Side-chain swaps in a minibinder against UPF0102 protein HRUBRA_02194

The starting design is a 65-residue minibinder that lays two helices against its target, the bacterial UPF0102 protein HRUBRA_02194. All complexes are modelled, and all binding outcomes are predicted from them rather than measured.

Target sequence: MPNGDDYEAATARWLAARGSRILTRNYRCRAGELDIVALAGGQLRFVEVRARSNPRFASAAASVDARKQDRLRRTAAHFLACRWRGAMPPCRFDVVVWEPDAQSGKLRPRLIENAF

Starting design: MRRRETDEELRRRRRESLRMFRNWALIFIYIEEYGDGDGSSSEKGREMLEALIEQLREYLRVLLR

Modelled complex:
């Protein structure tokens, strides 16, 4: 849940700087929404963007609950059925968490590959 | 030249591989639920099944190694 900050665009730029090709953002269907769909290293990545605003929930901020995971899988299936053409690459679900850097205190992104 | 994984590293790789396989299996099922049974879904279904089989092969490779 965004707290008035929209880190999705920042995440897309960060991933692109790291070599990802951003295929779409804010993909929506009846089943749910995908924040970022990217292709990197021959893998299709469905990236959920999270921001940690409360240190008490730091470990929970990185996790995606089971209902959300299922909605993301269903939305990814819709994307693959309707928007993807060609050979099916390996797919994975990643999370990017924006959390305070220990040195600067500024929110910095951290990639959690294969989060679920 | 060989590097031996710790038991913990191997268990983590197995969990990650199983995760990827599970996600593909569920995605394959959900694509069938969207039920574009108007013809185009059969080719997509075949492509997804091939991908699912490859993910299973990867999981088994990690499990057996």
């Amino acid at each position: 849940m965004p707290n008035g900050d929209d880190y999705e665009a920042a995440t897309a730029r960060w991933l692109a700087a790291r070599g990802s090709r951003i295929l779409t953002r804010n993909y929506r269907c009846r089943a749910g929404e995908l924040d970022i769909v990217a292709l990197a290293g021959g893998q299709l990545r469905f990236v959920e963007v999270r921001a940690r605003s409360n240190p008490r929930f730091a470990s929970a901020a990185a996790s995606v609950d089971a209902r959300k995971q299922d909605r993301l899988r269903r939305t990814a299936a819709h994307f693959l059925a309707c928007r993807w053409r060609g050979a099916m690459p390996p797919c994975r679900f990643d999370v990017v968490v924006w959390e305070p850097d220990a040195q600067s205190g500024k929110l910095r992104p951290r990639l959690i590959e294969n989060a679920f | 030249m060989r590097r031996r994984e710790t038991d913990e590293e191997l268990r983590r790789r197995r969990r990650e591989s199983l995760r990827m396989f599970r996600n593909w299996a569920l995605i394959f099922i959900y694509i069938e639920e969207y039920g574009d049974g108007d013809g185009s879904s059969s080719e997509k279904g075949r492509e997804m099944l091939e991908a699912l089989i490859e993910q299973l092969r990867e999981y088994l490779r990690v499990l057996l190694r």

The binder's first helix runs along the target helix spanning Asp70 to Ala81 and also reaches target Cys91, Phe93, Asn114 and Phe116. Its second helix meets the target loop carrying Trp84 and Met88. Every swap is made in the binder, and each variant is built on and compared with the running best, initially the starting design. Residues numbered above 65 always belong to the target.

Variant 1 combines Asn23→His and Glu47→Asp. Asn23, in the first helix, hydrogen-bonds to target Arg73 and the Phe116 backbone and rests against Phe93; Glu47, in the second, grazes Gly86 and Met88. Computed binding goes down sharply, and the binder cannot be placed reliably. A histidine ring may not fit where the small amide does, though the swaps are not tested separately.

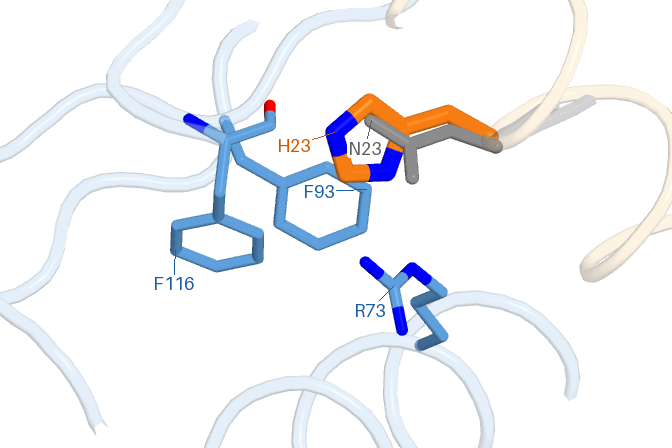
Asn23→His is overlaid on the earlier pose beside target Arg73, Phe93 and Phe116, with the old side chain gray, the new one orange and target residues blue. Dashes in these pictures mark polar contacts in a single prediction; only those that persist from model to model count as bonds in the text.

Variant 2 carries Met20→Ala and Lys44→Arg. Met20 brushes target Pro90, Cys91 and Asn114, while Lys44 hydrogen-bonds to the backbone of Leu80 and Trp84. Predicted affinity is about the same. Ala20 has no lasting contact and Arg44 keeps both backbone bonds, suggesting that either long, basic donor serves there.

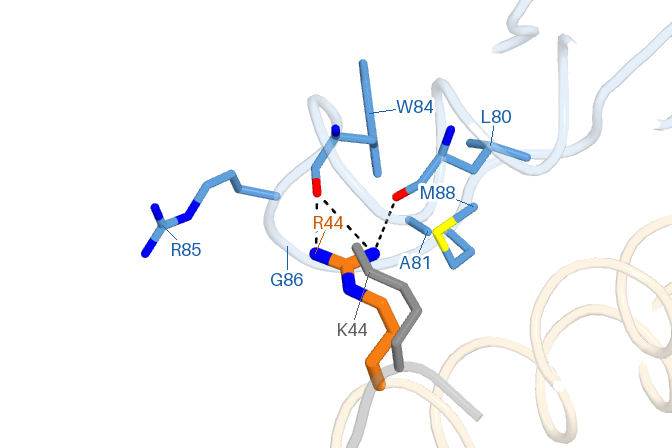
Lys44→Arg is shown with target Leu80, Trp84 and Arg85.

In variant 3, Asn23→Val replaces the amide linking target Arg73 and Phe116, and Lys44→Trp replaces the amine bonded to Leu80 and Trp84. The design is predicted to bind far worse. No dependable pose emerges, but valine has no side-chain hydrogen bonds to offer, and a rigid indole is unlikely to mimic lysine's flexible reach.

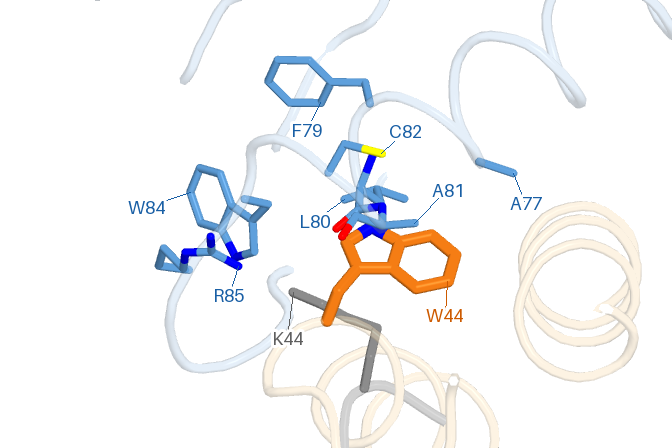
Lys44→Trp is overlaid on the earlier pose near target Leu80, Ala81 and Trp84.

Variant 4 makes Tyr34→Asp and Gln55→Met. Tyr34 lies against target Arg74, Ala77 and His78 and bonds to the Arg74 backbone; Gln55 only skims Pro90. Computed binding is essentially unchanged. Asp34 forms a salt bridge with target Arg30 and Met55 settles on Pro90, which may offset the loss of the ring.

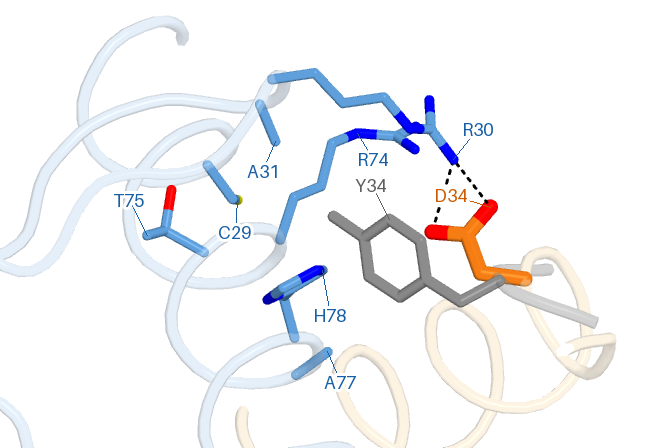
Tyr34→Asp is shown with target Arg30, Arg74, Ala77 and His78.

Variant 5 pairs Asn23→Asp, at the Arg73 and Phe116 site, with Tyr30→Arg. Binder Tyr30 hydrogen-bonds to target Asp70 and lies along Arg73 and Arg74. Predicted affinity falls steeply, leaving the pose uncertain. Aspartate cannot donate a hydrogen bond as asparagine does, and the new arginine may be repelled by the two target arginines.

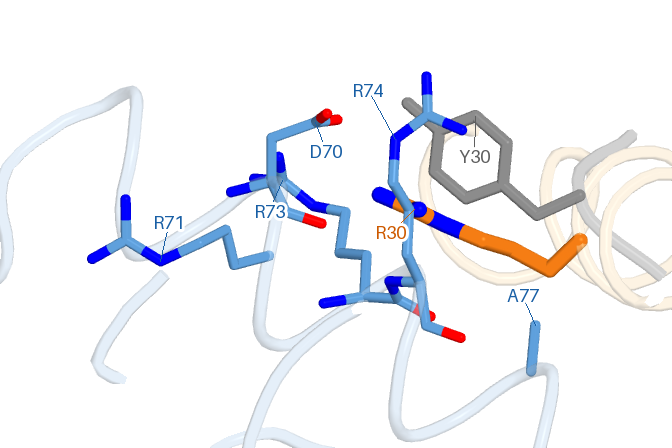
Tyr30→Arg is overlaid on the earlier pose near target Asp70, Arg73 and Arg74.

Variant 6 introduces Met20→Leu and Glu33→Leu. Met20 sits loosely by target Cys91, and Glu33 forms a salt bridge with Arg74. The result is expected to be a weaker binder, and its contacts cannot be assigned with confidence. Losing the charge pair is a plausible cause, although a branched side chain at position 20 could also contribute.

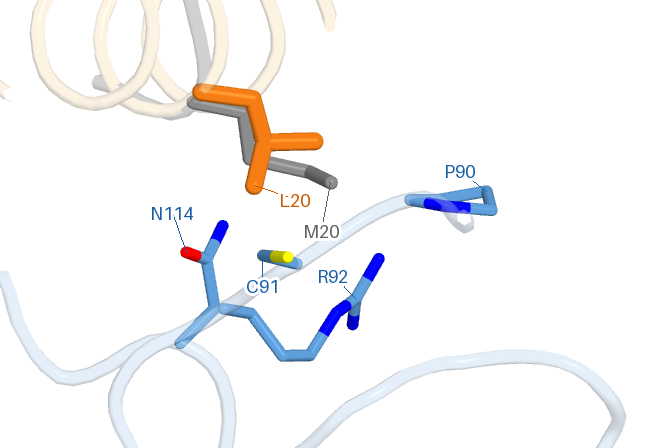
Met20→Leu is shown with target Pro90, Cys91, Arg92 and Asn114.

Variant 7 tries Asn23→Ser with Glu47→Asp, changing the partner of target Arg73 and Phe116 and a light contact with Gly86 and Met88. Computed binding goes down by a wide margin, with no settled pose. Serine is polar but may be too short to span both partners of the amide.

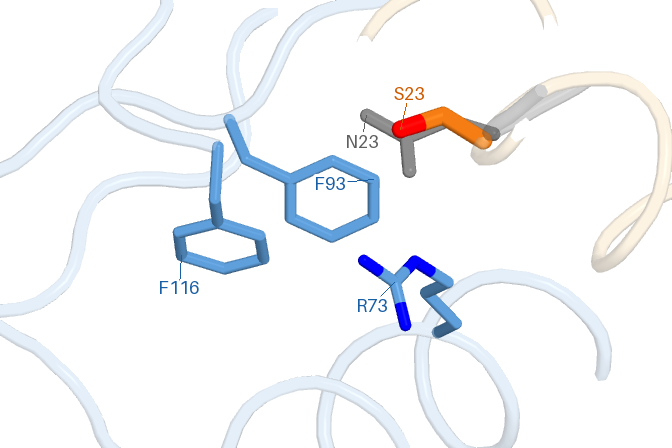
Asn23→Ser is overlaid on the earlier pose beside target Arg73, Phe93 and Phe116.

Variant 8 brings Glu16→Gln and Ile31→Met, both in the first helix. Glu16 has no stable target contact, and Ile31 touches Ala77 and Ala81. Predicted affinity rises, and both swaps enter the running best. Gln16 rests on target Asn114 with a backbone hydrogen bond, while Met31 keeps both alanines and adds Leu80. The longer, flexible methionine probably covers this nonpolar patch more fully, but either swap could account for the gain.

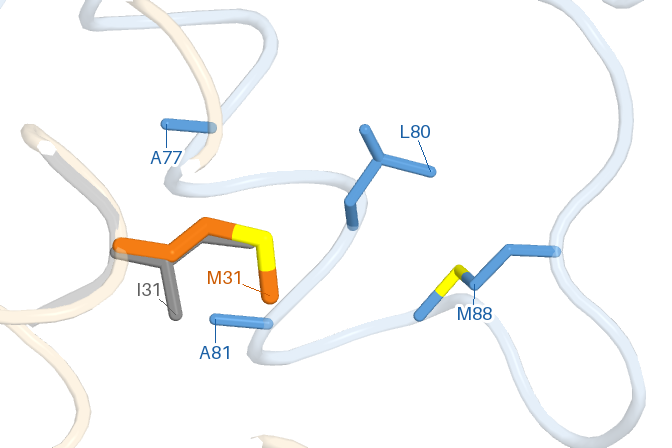
Ile31→Met is shown with target Ala77, Leu80, Ala81 and Met88.

Variant 9 applies Gln16→Glu at the Asn114 contact and Leu26→Glu, where leucine leans on target Arg73. It is predicted to bind worse. Glu26 gains a salt bridge with Arg73 but sits near the negative Asp70, and Glu16 lets go of Asn114. Packing of Tyr30 on Asp70 and of binder Met48 on Met88 also lapses. The salt bridge apparently does not repay these costs.

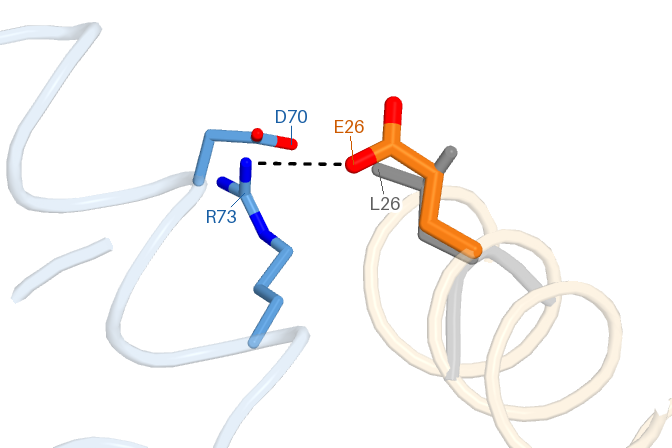
Leu26→Glu is shown with target Asp70 and Arg73.

Variant 10 combines Asn23→Gln and Tyr30→Gly, replacing two neighbours of target Arg73 that also bond to Phe116 and Asp70, respectively. Predicted affinity falls greatly, and no trustworthy pose results. Glutamine's extra methylene may misplace the amide, while glycine removes the ring and tends to destabilize helices.

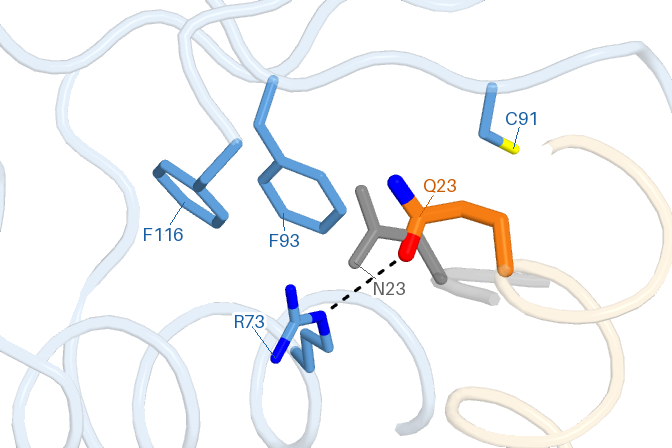
Asn23→Gln is shown with target Arg73, Phe93 and Phe116.

Variant 11 carries Arg19→Lys and Leu26→Trp. Arg19 bonds to the target Asn114 backbone and lies against Asn114 and Phe116; Leu26 touches Arg73. Computed binding holds roughly level. Both new residues reproduce these contacts, so lysine seems an adequate donor and the larger ring appears to add little.

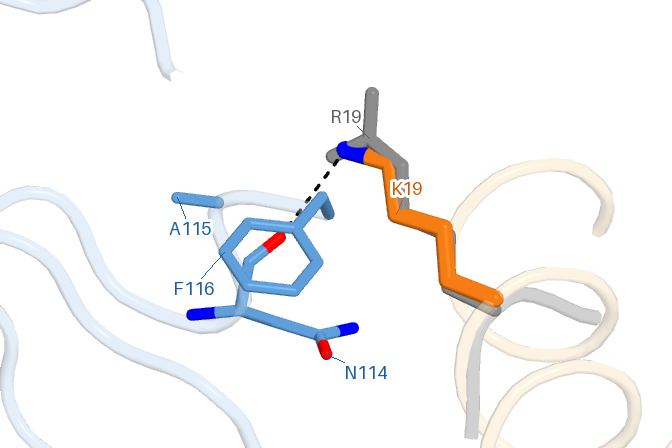
Arg19→Lys is shown with target Asn114, Ala115 and Phe116.

Variant 12 makes Met31→Arg and Glu47→Lys. Met31 covers target Ala77, Leu80 and Ala81, and Glu47 lies at the fringe by Gly86 and Met88. This is expected to be a much weaker binder, and its placement is unresolved. Burying a charge on the nonpolar patch is probably costly, and both swaps add positive charge facing an arginine-rich surface.

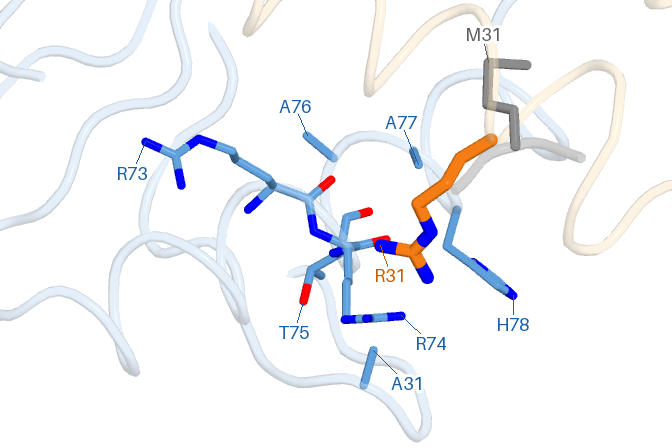
Met31→Arg is overlaid on the earlier pose near target Arg74, Ala77 and His78.

Variant 13 introduces Ile27→Asn and Met48→Asn. Ile27 sits against target Ala77 and Phe93, and Met48 against Met88. Computed binding goes down heavily, without a reliable pose. The likely problem is that polar amides must shed water to meet side chains that offer no good hydrogen bonds in return.

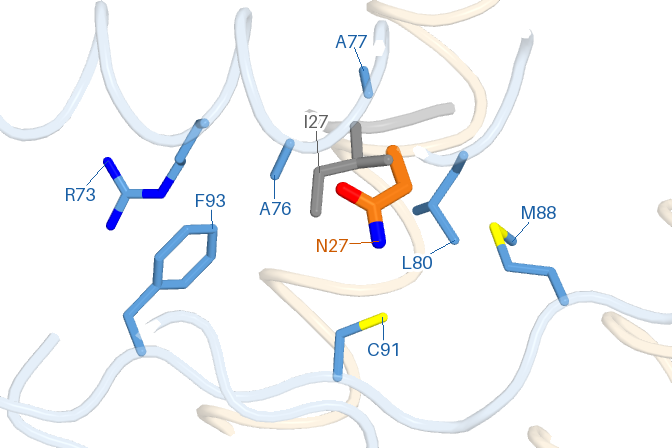
Ile27→Asn is shown with target Ala77, Leu80 and Phe93.

Variant 14 tries Tyr34→Trp and Glu47→Ile. Tyr34 contacts target Ala77, His78 and the Arg74 backbone, while Glu47 hardly reaches Gly86 and Met88. Predicted affinity stays about where it was. Trp34 retains the tyrosine's contacts and adds target Arg30, and Ile47 meets Met88. Extra nonpolar contact at these positions seems to count for little.

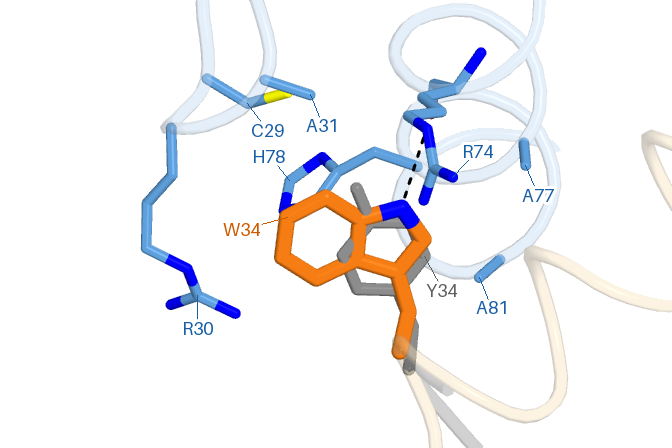
Tyr34→Trp is shown with target Arg30, Arg74, Ala77 and His78.

Variant 15 pairs Tyr34→Gln, at the same Arg74, Ala77 and His78 site, with Ala51→Gln, where the second-helix alanine just brushes target Met88. It is predicted to bind better and becomes the running best. Gln34 still touches Ala77 and His78, though without the backbone bond. Gln51 hydrogen-bonds to the Met88 backbone and lies along Met88, Pro89 and Pro90. That fuller hold on the loop is a likely explanation, although neither swap is isolated.

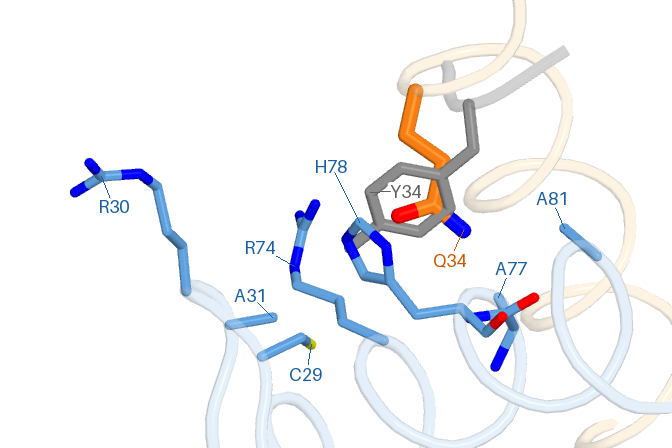
Tyr34→Gln is shown with target Arg74, Ala77 and His78.

Variant 16 applies Gln51→Lys and Gln55→Glu. Gln51 spans target Met88 to Pro90, and Gln55 grazes Pro90. Predicted affinity falls sharply. Lys51 keeps its Met88 contacts but leaves both prolines, and Glu55 finds no steady partner. Binder Trp24 also loses Leu80 and Met88, and Ile27 loses Arg73. The backbone bond alone thus seems insufficient without the surrounding packing.

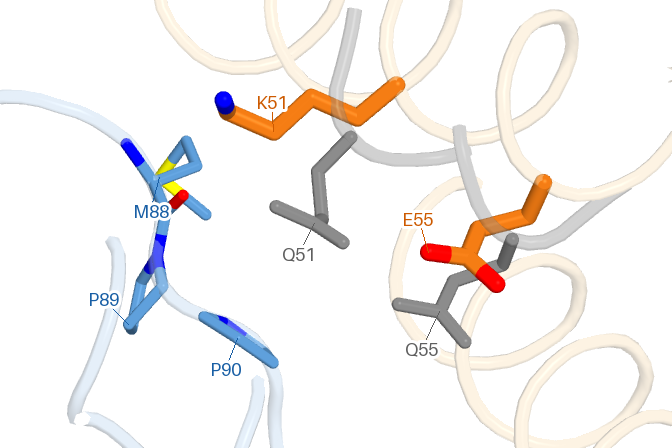
Gln51→Lys and Gln55→Glu are shown with target Met88, Pro89 and Pro90.

Variant 17 makes Trp24→Gln and Met48→Ala. Trp24 presses on target Leu80, Met88 and Cys91, and Met48 on Met88. Computed binding goes up, and both swaps join the running best. Gln24 only skims Met88, Pro89 and Cys91, while Ala48 still meets Met88. Elsewhere, Arg19 gains packing and a backbone bond at Ala115, and Ile27 trades Arg73 for Leu80. Removing bulk may let the helices seat more comfortably.

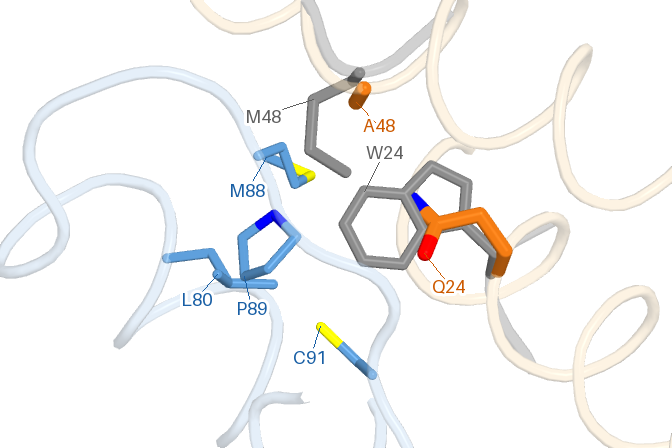
Trp24→Gln and Met48→Ala are shown with target Leu80, Met88, Pro89 and Cys91.

Variant 18 carries Arg14→Val and Arg22→Ser in the first helix. Arg14 has no persistent target contact, and Arg22 lies near the like-charged target Arg73. The design is predicted to bind far worse. Neither new residue engages the target steadily. Gln24 gains contacts from Pro89 to Cys91, but Gln16 loses packing and a hydrogen bond at Asn114, and Met20 loses Cys91. Contacts at the swapped sites do not explain the drop; valine and serine may support the helix less well.

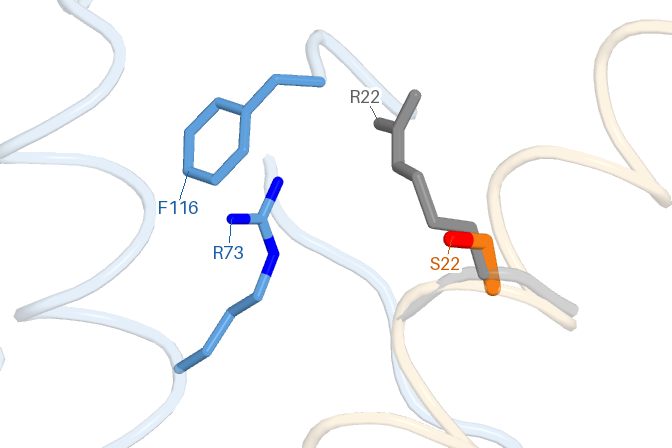
Arg22→Ser is shown with target Arg73 and Phe116.

Variant 19 combines Arg22→Ile, beside target Arg73, with Gln34→Tyr. In the running best, Gln34 touches Ala77 and His78 and bonds to the Arg74 backbone. The variant is expected to be a far weaker binder. Ile22 makes no lasting contact, and Tyr34 keeps the packing without the bond. Binder Gln24 and Phe28 gain contacts around Met88 to Cys91, while Arg19 loses Ala115 and its packing on Asn114. Both variants lacking Arg22 loosen the hold on the target's C-terminus, which suggests an indirect role for it.

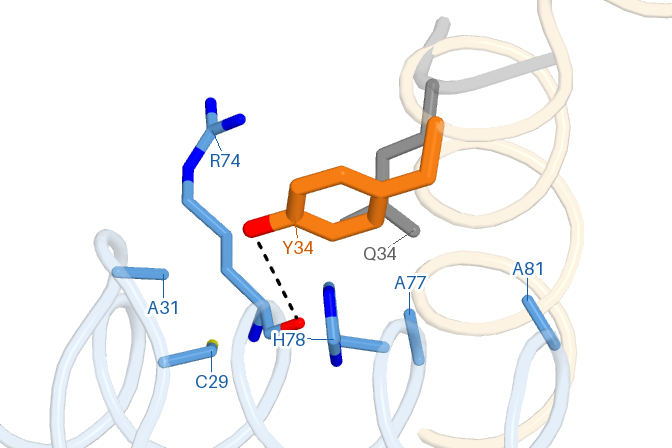
Gln34→Tyr is shown with target Arg74, Ala77 and His78.

The best design overall is variant 17, which is predicted to bind far better than the start and has a confidently modelled interface. It carries Glu16→Gln, Trp24→Gln, Ile31→Met, Tyr34→Gln, Met48→Ala and Ala51→Gln.

Final design: MRRRETDEELRRRRRQSLRMFRNQALIFIYMEEQGDGDGSSSEKGREALEQLIEQLREYLRVLLR

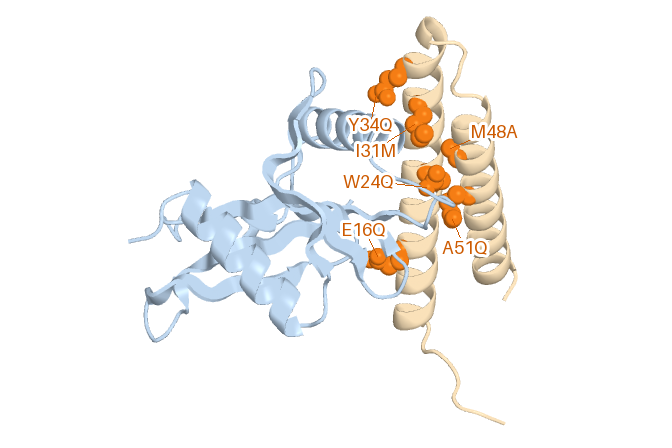
The whole final complex is shown with the target pale blue, the binder pale orange and side chains that differ from the start as orange spheres.

Because the swaps come in pairs, individual preferences are inferences. The predictions favor a first helix that holds the target's C-terminal residues with a neutral amide at binder position 16, arginine or lysine at 19, and asparagine at 23, which links Arg73 to Phe116. They favor nonpolar side chains at 27 and 31 over target Ala77, Leu80, Ala81 and Phe93, flanked by tyrosine at 30 for Asp70 and an acid at 33 for Arg74. In the second helix, they favor a basic donor at 44 and glutamine at 51, with reduced bulk at 48 and at first-helix position 24 around target Met88. Positions 34 and 47 can accept quite different side chains in some pairings. The changes to avoid, by these predictions, are replacing Asn23, putting polar or charged groups on the nonpolar patch, and removing Arg22 merely because it sits near a like charge.